# Side-chain swaps in a minibinder against Lipocal-1 1

A protein surface where exposed aliphatic and aromatic side chains lie among charged groups poses a problem of balance: a binder must cover the nonpolar atoms without crowding them or depriving polar neighbours of their partners. The site studied here, on Lipocal-1 1 from Ixodes ticks, was such a surface, assembled from helices, a strand and loops.

Target sequence: MFSRLAFSLVVFSAVAHSQFVERRPELGQFQDYEQCYPLKGTWYLTYRTHEHDSFFGGTAKCVRGHQVGPYENYTTTIRVRHSPNAEIDTRLHIKASEGYTHRNVFTMTPVQDPSKTEEFPIMYVDCSSCWVMRHPYVSNRACSVAKKDDHLGKNNLVCDFVYAVLCGSEKYVVSDTNCPA

Starting sequence of the 70-residue minibinder: LGRELREMKRKSERFAAFIAEVRRPGSPAAAMVSPRAMRFLELLGRPVHERLQEDRRRARALGLSEDDDD

Backbone model:
């Protein structure tokens, strides 16, 4: 009686006070990050809400990643590169938020520093073009847009709109078409 | 509450305007938004609208105006 009633009241209250309108299991099919794996191409972090990101090289530019090695058990290695010549291997794991049936979150763990694991909830993903994700380790409202290499210089109306409405108007550009491969 | 209400109202208006623009025949936006993306935007707009209506009910209970000019 107590645990079932208290659980129901806690769940209802948490949902009623959520800051993130997109964090709903019924949206999970549009946040299914696992569908993009094995990952094709190089993905660039194009812009974000924050100037400094301690996980992605501070103020470094041209933050980008590609898969190296096999994808097994929702896990692979992503090689992250950024200016000037950084190269960092990370273990990426894909999991589901509580209540989700789709795997909408990825974690990244630098191979050389496992204590620096961070989580990235996906707000929207299109595996052929772009995704929008949250950076909760930076702040409650921190977000970014990532683009696939062949879409880096193209308009991405949906991801840009989702970011603008749910994350805000600040854009610190991280990558553009001048970035190396 | 007043700032939160204005923010949520702005979000709801931006969703409605964007969806209407994508649906407008011949618009450049319609060519750039897939059916899958449109379904996402429609389903996402629902909780934005629900949150706005909840904020309006709270403002009315406190005797506050629900207009943008508040």
């Amino acid at each position: 009686m107590f645990s079932r009633l208290a659980f129901s009241l806690v769940v209802f209250s948490a949902v009623a006070h959520s800051q993130f309108v997109e964090r709903r299991p019924e949206l999970g099919q549009f946040q299914d990050y696992e569908q993009c794996y094995p990952l094709k191409g190089t993905w660039y972090l194009t812009y974000r809400t924050h100037e400094h990101d301690s996980f992605f090289g501070g103020t470094a530019k041209c933050v980008r990643g590609h898969q190296v090695g096999p994808y097994e058990n929702y896990t692979t290695t992503i090689r992250v590169r950024h200016s000037p010549n950084a190269e960092i291997d990370t273990r990426l794991h894909i999991k589901a938020s509580e209540g989700y049936t789709h795997r909408n979150v990825f974690t990244m763990t630098p191979v050389q520093d496992p204590s620096k694991t961070e989580e990235f909830p996906i707000m929207y993903v299109d595996c052929s073009s772009c995704w929008v994700m949250r950076h909760p380790y930076v702040s409650n409202r921190a977000c970014s847009v990532a683009k696939k290499d062949d879409h880096l210089g193209k308009n991405n109306l949906v991801c840009d709109f989702v970011y603008a409405v749910l994350c805000g108007s600040e854009k610190y550009v991280v990558s553009d078409t001048n970035c190396p491969a | 509450l007043g700032r939160e209400l204005r923010e949520m109202k702005r979000k709801s208006e931006r969703f409605a305007a964007f969806i209407a623009e994508v649906r407008r025949p011949g618009s450049p936006a319609a060519a750039m938004v897939s059916p899958r993306a449109m379904r996402f935007l429609e389903l996402l707009g629902r909780p934005v609208h629900e949150r706005l209506q909840e904020d309006r009910r709270r403002a009315r209970a406190l005797g506050l105006s629900e207009d943008d000019d508040d």

All structures and outcomes described here were computed by a structure prediction model, and none was tested experimentally.

Initially, binder helix 1 lay along the target helix spanning Leu157 to Val165. Helix 2 and the following loop met target Asn155, Leu157 and Val158, while helix 3 extended across target Phe30, Leu27 and Val21. Each design introduced one swap into the best design so far and was compared with it.

## V22A

The V22A design, altered in helix 1, performed about as well as the starting design in silico and was not kept. Neither valine nor alanine made steady contact with the target, which probably explained the tolerance, although binder Met32 lost its contact with target Asn155.

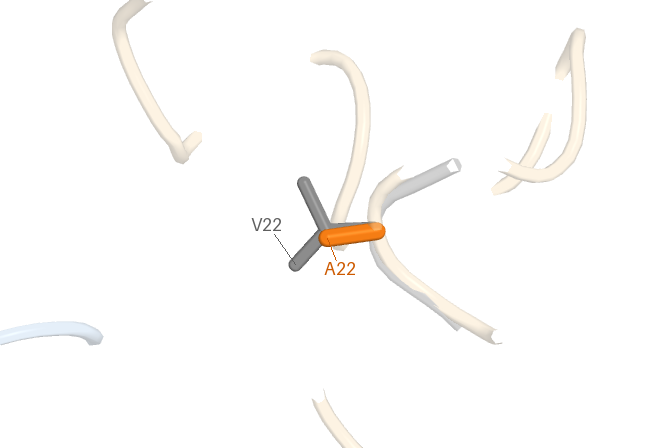
V22A, with the old side chain in gray and the new in orange; target residues, blue in close-ups, are too distant to be drawn here. Throughout, dashed lines are the polar contacts of just the one model drawn; the discussion ignores those that don't recur across predictions.

## F18Y

Swapping in tyrosine with F18Y was predicted to weaken binding. In helix 1, binder Phe18 had rested against target Leu157 and Phe161, whereas tyrosine reached only Phe161. The added hydroxyl may have been awkward to accommodate beside these nonpolar groups, and phenylalanine was retained.

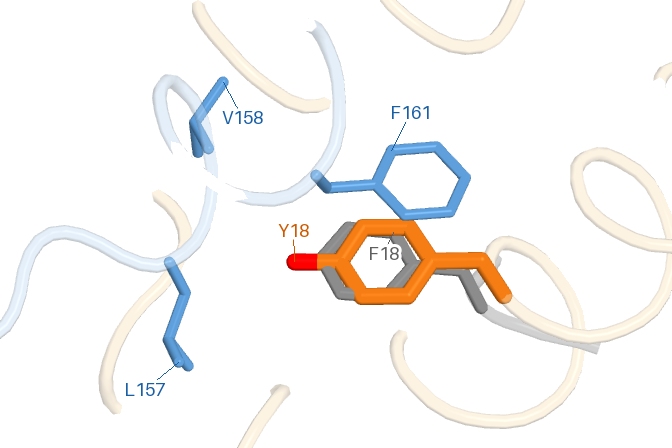
F18Y with target Leu157, Val158 and Phe161.

## V33H

With V33H, in the loop before helix 3, the design underperformed by a wide margin in silico. Binder Val33 had touched target Val158, but histidine found no steady partner, and binder Phe18 also parted from target Leu157. A larger, polar ring apparently could not reproduce the close fit between aliphatic side chains.

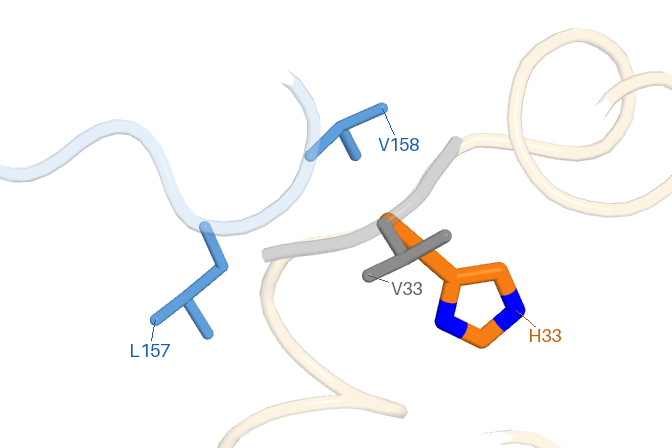
V33H beside target Leu157 and Val158.

## F15Y

The helix 1 swap F15Y left predicted binding essentially unchanged and was not adopted. Like the original phenylalanine, binder Tyr15 lay against target Phe161 and Val165, suggesting that this position had room for a hydroxyl. Nearby, target Val165 exchanged its contacts with binder Lys11 and Arg14 for contact with binder Val48.

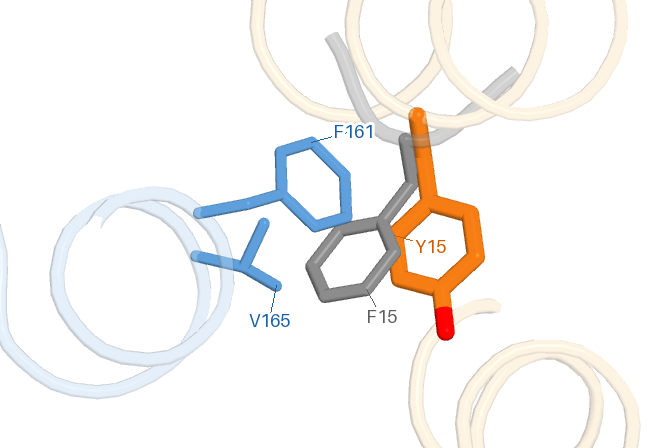
F15Y with target Phe161 and Val165.

## E54R

Reversing a charge in helix 3 with E54R made no appreciable difference in silico. Neither side chain engaged the target steadily. The hydrogen bond from binder Arg51 to the backbone of target Ser18 disappeared, which suggested that it contributed little.

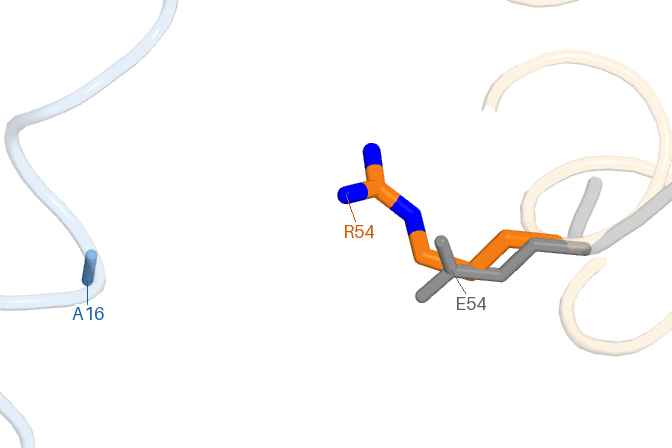
E54R near target Ala16.

## R51G

The R51G design was roughly level with the starting design in silico. Glycine in helix 3 gave up the arginine's hydrogen bond to target Ser18 and only grazed target Ala16. The binder shifted, and the backbone of its Leu43 and Leu44 formed hydrogen bonds with target Arg24, possibly offsetting the loss.

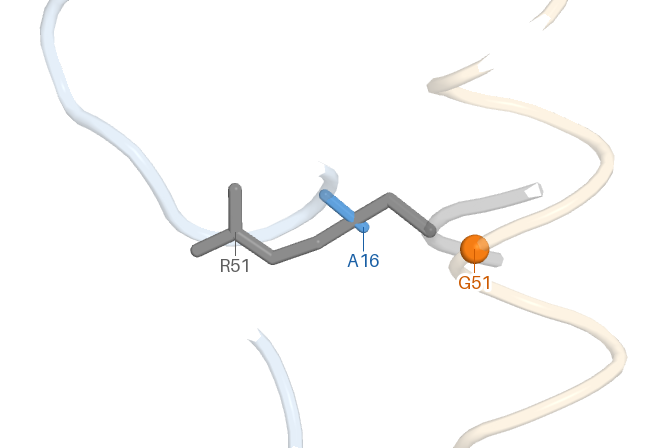
R51G near target Ala16, with the old binder laid onto the new pose.

## H49Y

Predicted binding stayed about the same after H49Y. Neither histidine nor tyrosine at this helix 3 position had a lasting contact with the target, so the difference between the rings presumably mattered little. The starting design remained the best design so far.

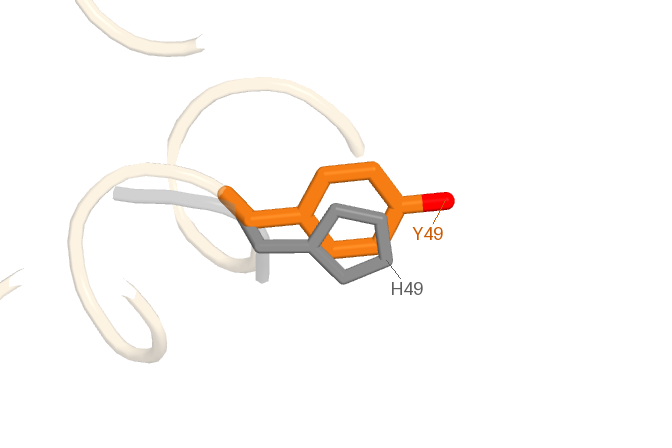
H49Y, with no target residue near enough to be drawn.

## L41E

L41E, in helix 3, was predicted to weaken binding greatly. Binder Leu41 had sat against target Phe161; glutamate touched both Phe161 and Val165, but the pose moved and binder Phe15 lost target Phe161. The likely cost was that of withdrawing a carboxylate from water and placing it against side chains unable to compensate its charge.

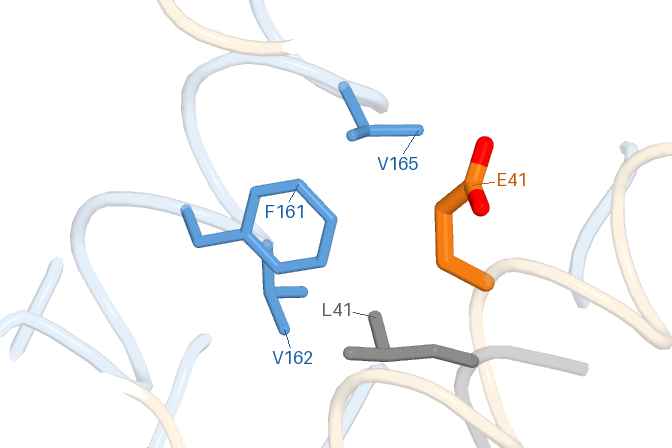
L41E with target Phe161, Val162 and Val165.

## R14D

A charge reversal in helix 1, R14D, was neutral in silico and was not carried forward. Binder Arg14 had hydrogen-bonded to the backbone of target Ala164 and leaned on Val165, whereas aspartate merely brushed target Phe161. The arginine's contacts therefore appeared dispensable.

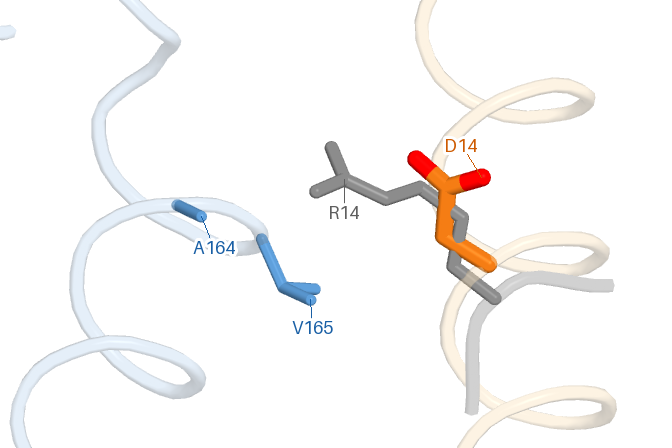
R14D beside target Ala164 and Val165.

## L41N

The L41N design underperformed the starting design in silico. Asparagine preserved the leucine's contact with target Phe161, yet the binder moved, and its Phe15 left Phe161 for target Tyr163, Ala164 and Gly168. Since a neutral amide was unfavourable and a carboxylate more so, position 41 seemed to need a nonpolar side chain.

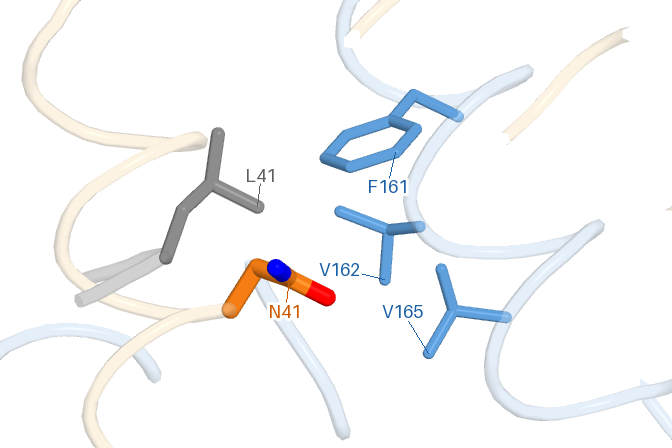
L41N with target Phe161, Val162 and Val165.

## A37W

Enlarging a helix 3 side chain with A37W sharply weakened predicted binding. Binder Ala37 had touched only target Val158, while tryptophan also reached Tyr124, Leu157 and Phe161. However, binder Val33 lost target Val158, and binder Arg14 and Met32 also lost contacts. The indole probably acted as a wedge where the proteins already fitted closely, gaining contacts at the expense of others.

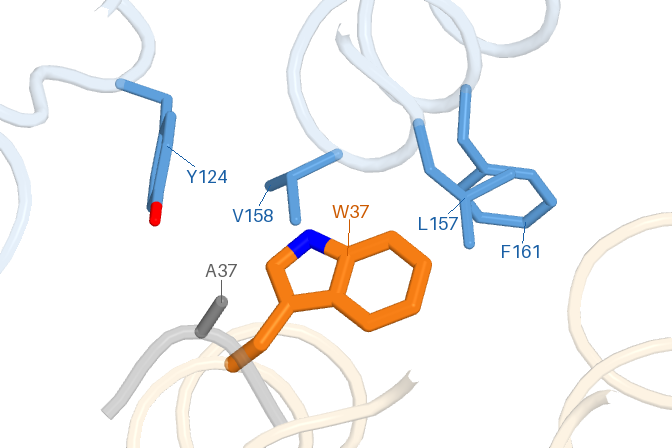
A37W among target Tyr124, Leu157, Val158 and Phe161.

## F18A

Removing a helix 1 ring through F18A gave a design that underperformed severely in silico. Alanine still met target Phe161 but not Leu157, and in the altered pose binder Leu44 lost target Val21 and Leu27. Together with F18Y, this suggested that position 18 needed a large nonpolar group able to bridge Leu157 and Phe161.

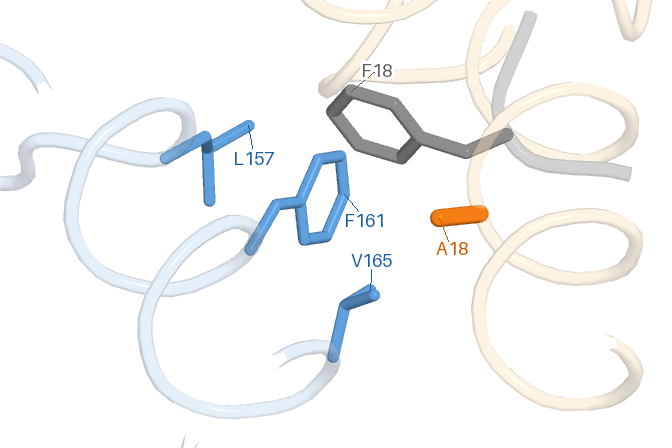
F18A with target Leu157, Phe161 and Val165.

## L44A

Shortening a helix 3 side chain through L44A gave a design that outperformed the starting one in silico and became the best design so far. Binder Leu44 had contacted target Val21, Glu22 and Leu27, of which alanine kept only Leu27. The binder resettled, with the backbone of its Leu43 and Ala44 hydrogen-bonding to target Arg24 and its Phe40 reaching target Val162. Binder Pro47 and Val48 lost target Arg24 and Val21, respectively. The smaller residue may have let the helix sit more comfortably, but similar new contacts had appeared in designs that did not improve, so they were an incomplete explanation.

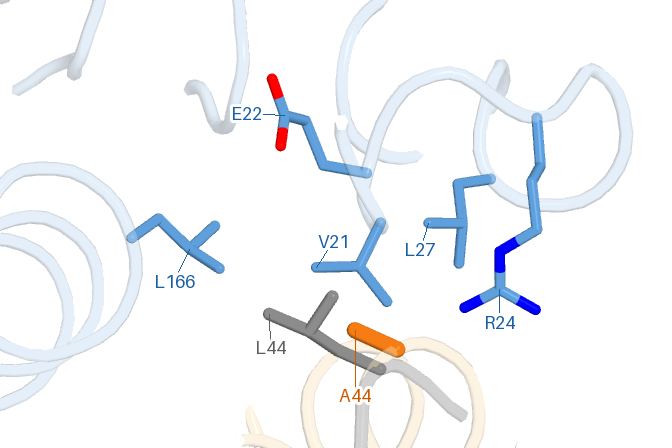
L44A with target Val21, Glu22, Arg24, Leu27 and Leu166.

## R51L

Added to the L44A design, R51L had little effect on predicted binding and was not retained. In this pose binder Arg51 lay close to the similarly charged target Arg24, which leucine only skimmed. Removing the apparent repulsion brought no clear benefit, perhaps because water already screened the charges.

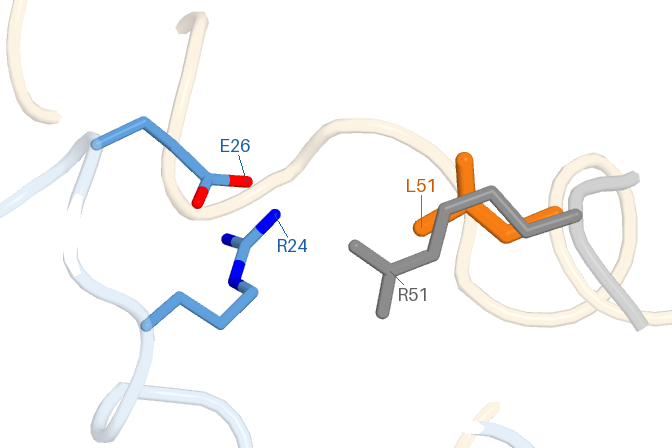
R51L near target Arg24 and Glu26.

## R36V

The helix 3 swap R36V was predicted to weaken binding substantially relative to the L44A design. Binder Arg36 had lain against target Phe30 while hydrogen-bonding to Tyr124 and the backbone of Val125. Valine kept only the Phe30 contact, and the pose changed. Arginine's reach and hydrogen-bond donors probably anchored the binder to the target strand, although valine's lower preference for helices could also have contributed.

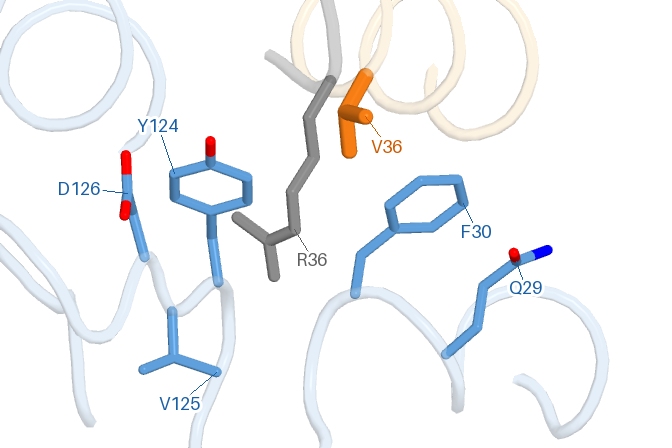
R36V with target Gln29, Phe30, Tyr124, Val125 and Asp126.

## P47F

P47F was predicted to strengthen binding over L44A alone, and the design carrying both swaps became the best design so far. In helix 3, binder Pro47 had been left without a steady partner, whereas phenylalanine lay across target Arg24, Glu26 and Leu27. The binder shifted, giving up its backbone hydrogen bonds to Arg24, while its Arg14 bonded to the backbone of target Ala164 and its Val48 regained target Val21. The ring plausibly covered the leucine and the carbon-rich stems of the charged residues, though removing proline may also have helped the helix.

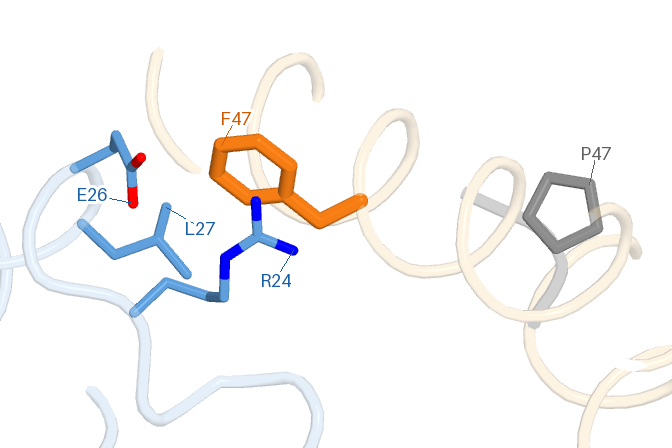
P47F with target Arg24, Glu26 and Leu27, with the old binder laid onto the new pose.

## F40E

When F40E was added to L44A and P47F, the design underperformed drastically in silico. Binder Phe40, in helix 3, had nestled among target Leu27, Phe30, Tyr124 and Val162. With glutamate, the binder could not be placed reliably, so no new contacts could be assigned. Replacing the ring with a charge presumably disrupted a central hydrophobic anchor.

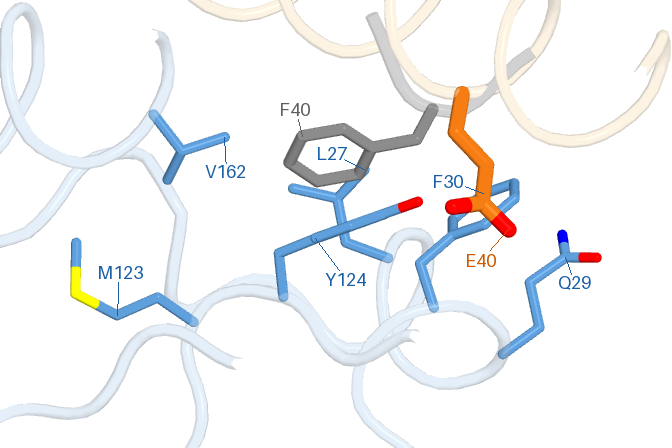
F40E laid onto the earlier design's pose, with target Leu27, Gln29, Phe30, Met123, Tyr124 and Val162.

## E7S

The E7S design roughly matched the best design so far in silico, and the swap was not kept. Binder Glu7, in helix 1, had formed a salt bridge with target Arg141. Serine made no persistent contact, and binder Lys11 now lay near that arginine's like charge. Neither change had an evident cost, as might be expected of charges exposed to water.

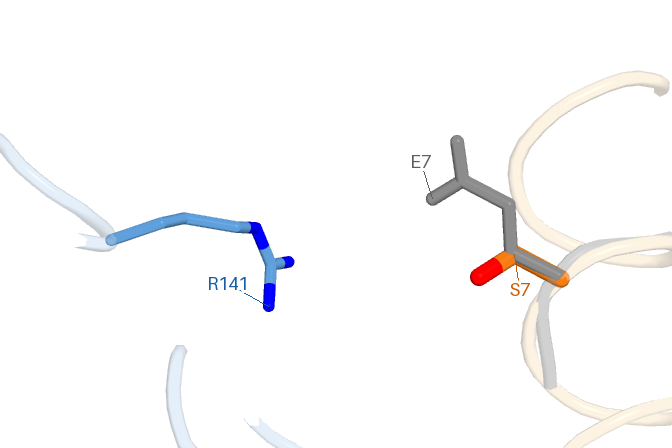
E7S near target Arg141.

## The final design

The best design overall carried L44A and P47F. It far outperformed the starting design in silico, and its interface was predicted with confidence.

Final sequence: LGRELREMKRKSERFAAFIAEVRRPGSPAAAMVSPRAMRFLELAGRFVHERLQEDRRRARALGLSEDDDD

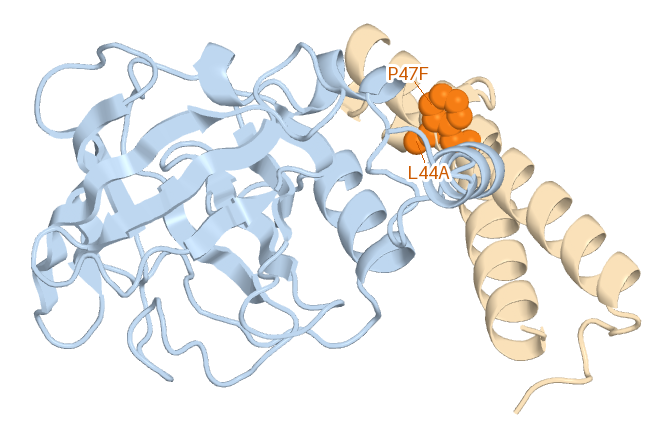
The final complex, with the target in pale blue, the binder in pale orange and the side chains changed by L44A and P47F as orange spheres.

## What the target wanted from a binder

The predictions favoured a closely fitted nonpolar core. On the binder, this meant phenylalanine at position 40 among target Leu27, Phe30, Tyr124 and Val162, phenylalanine at 18 bridging target Leu157 and Phe161, and leucine at 41 against Phe161. Target Val158 was best met by compact side chains, binder Val33 and Ala37, while position 15 accepted either phenylalanine or tyrosine.

Further along helix 3, the predictions favoured a small residue at 44 against target Leu27 and, in that background, an aromatic ring at 47 over target Arg24, Glu26 and Leu27. The polar side chain that appeared to matter most was binder Arg36, which reached the backbone of target Val125. By contrast, the polar contacts of binder Glu7, Arg14 and Arg51 could each be lost with little computed effect, and positions 22, 49 and 54 tolerated the swaps tried.

The changes to avoid, according to the predictions, were charge at binder position 40, charge or polarity at 41, bulky rings at 33 or 37, a hydroxyl or a truncation at 18, and a short nonpolar side chain at 36.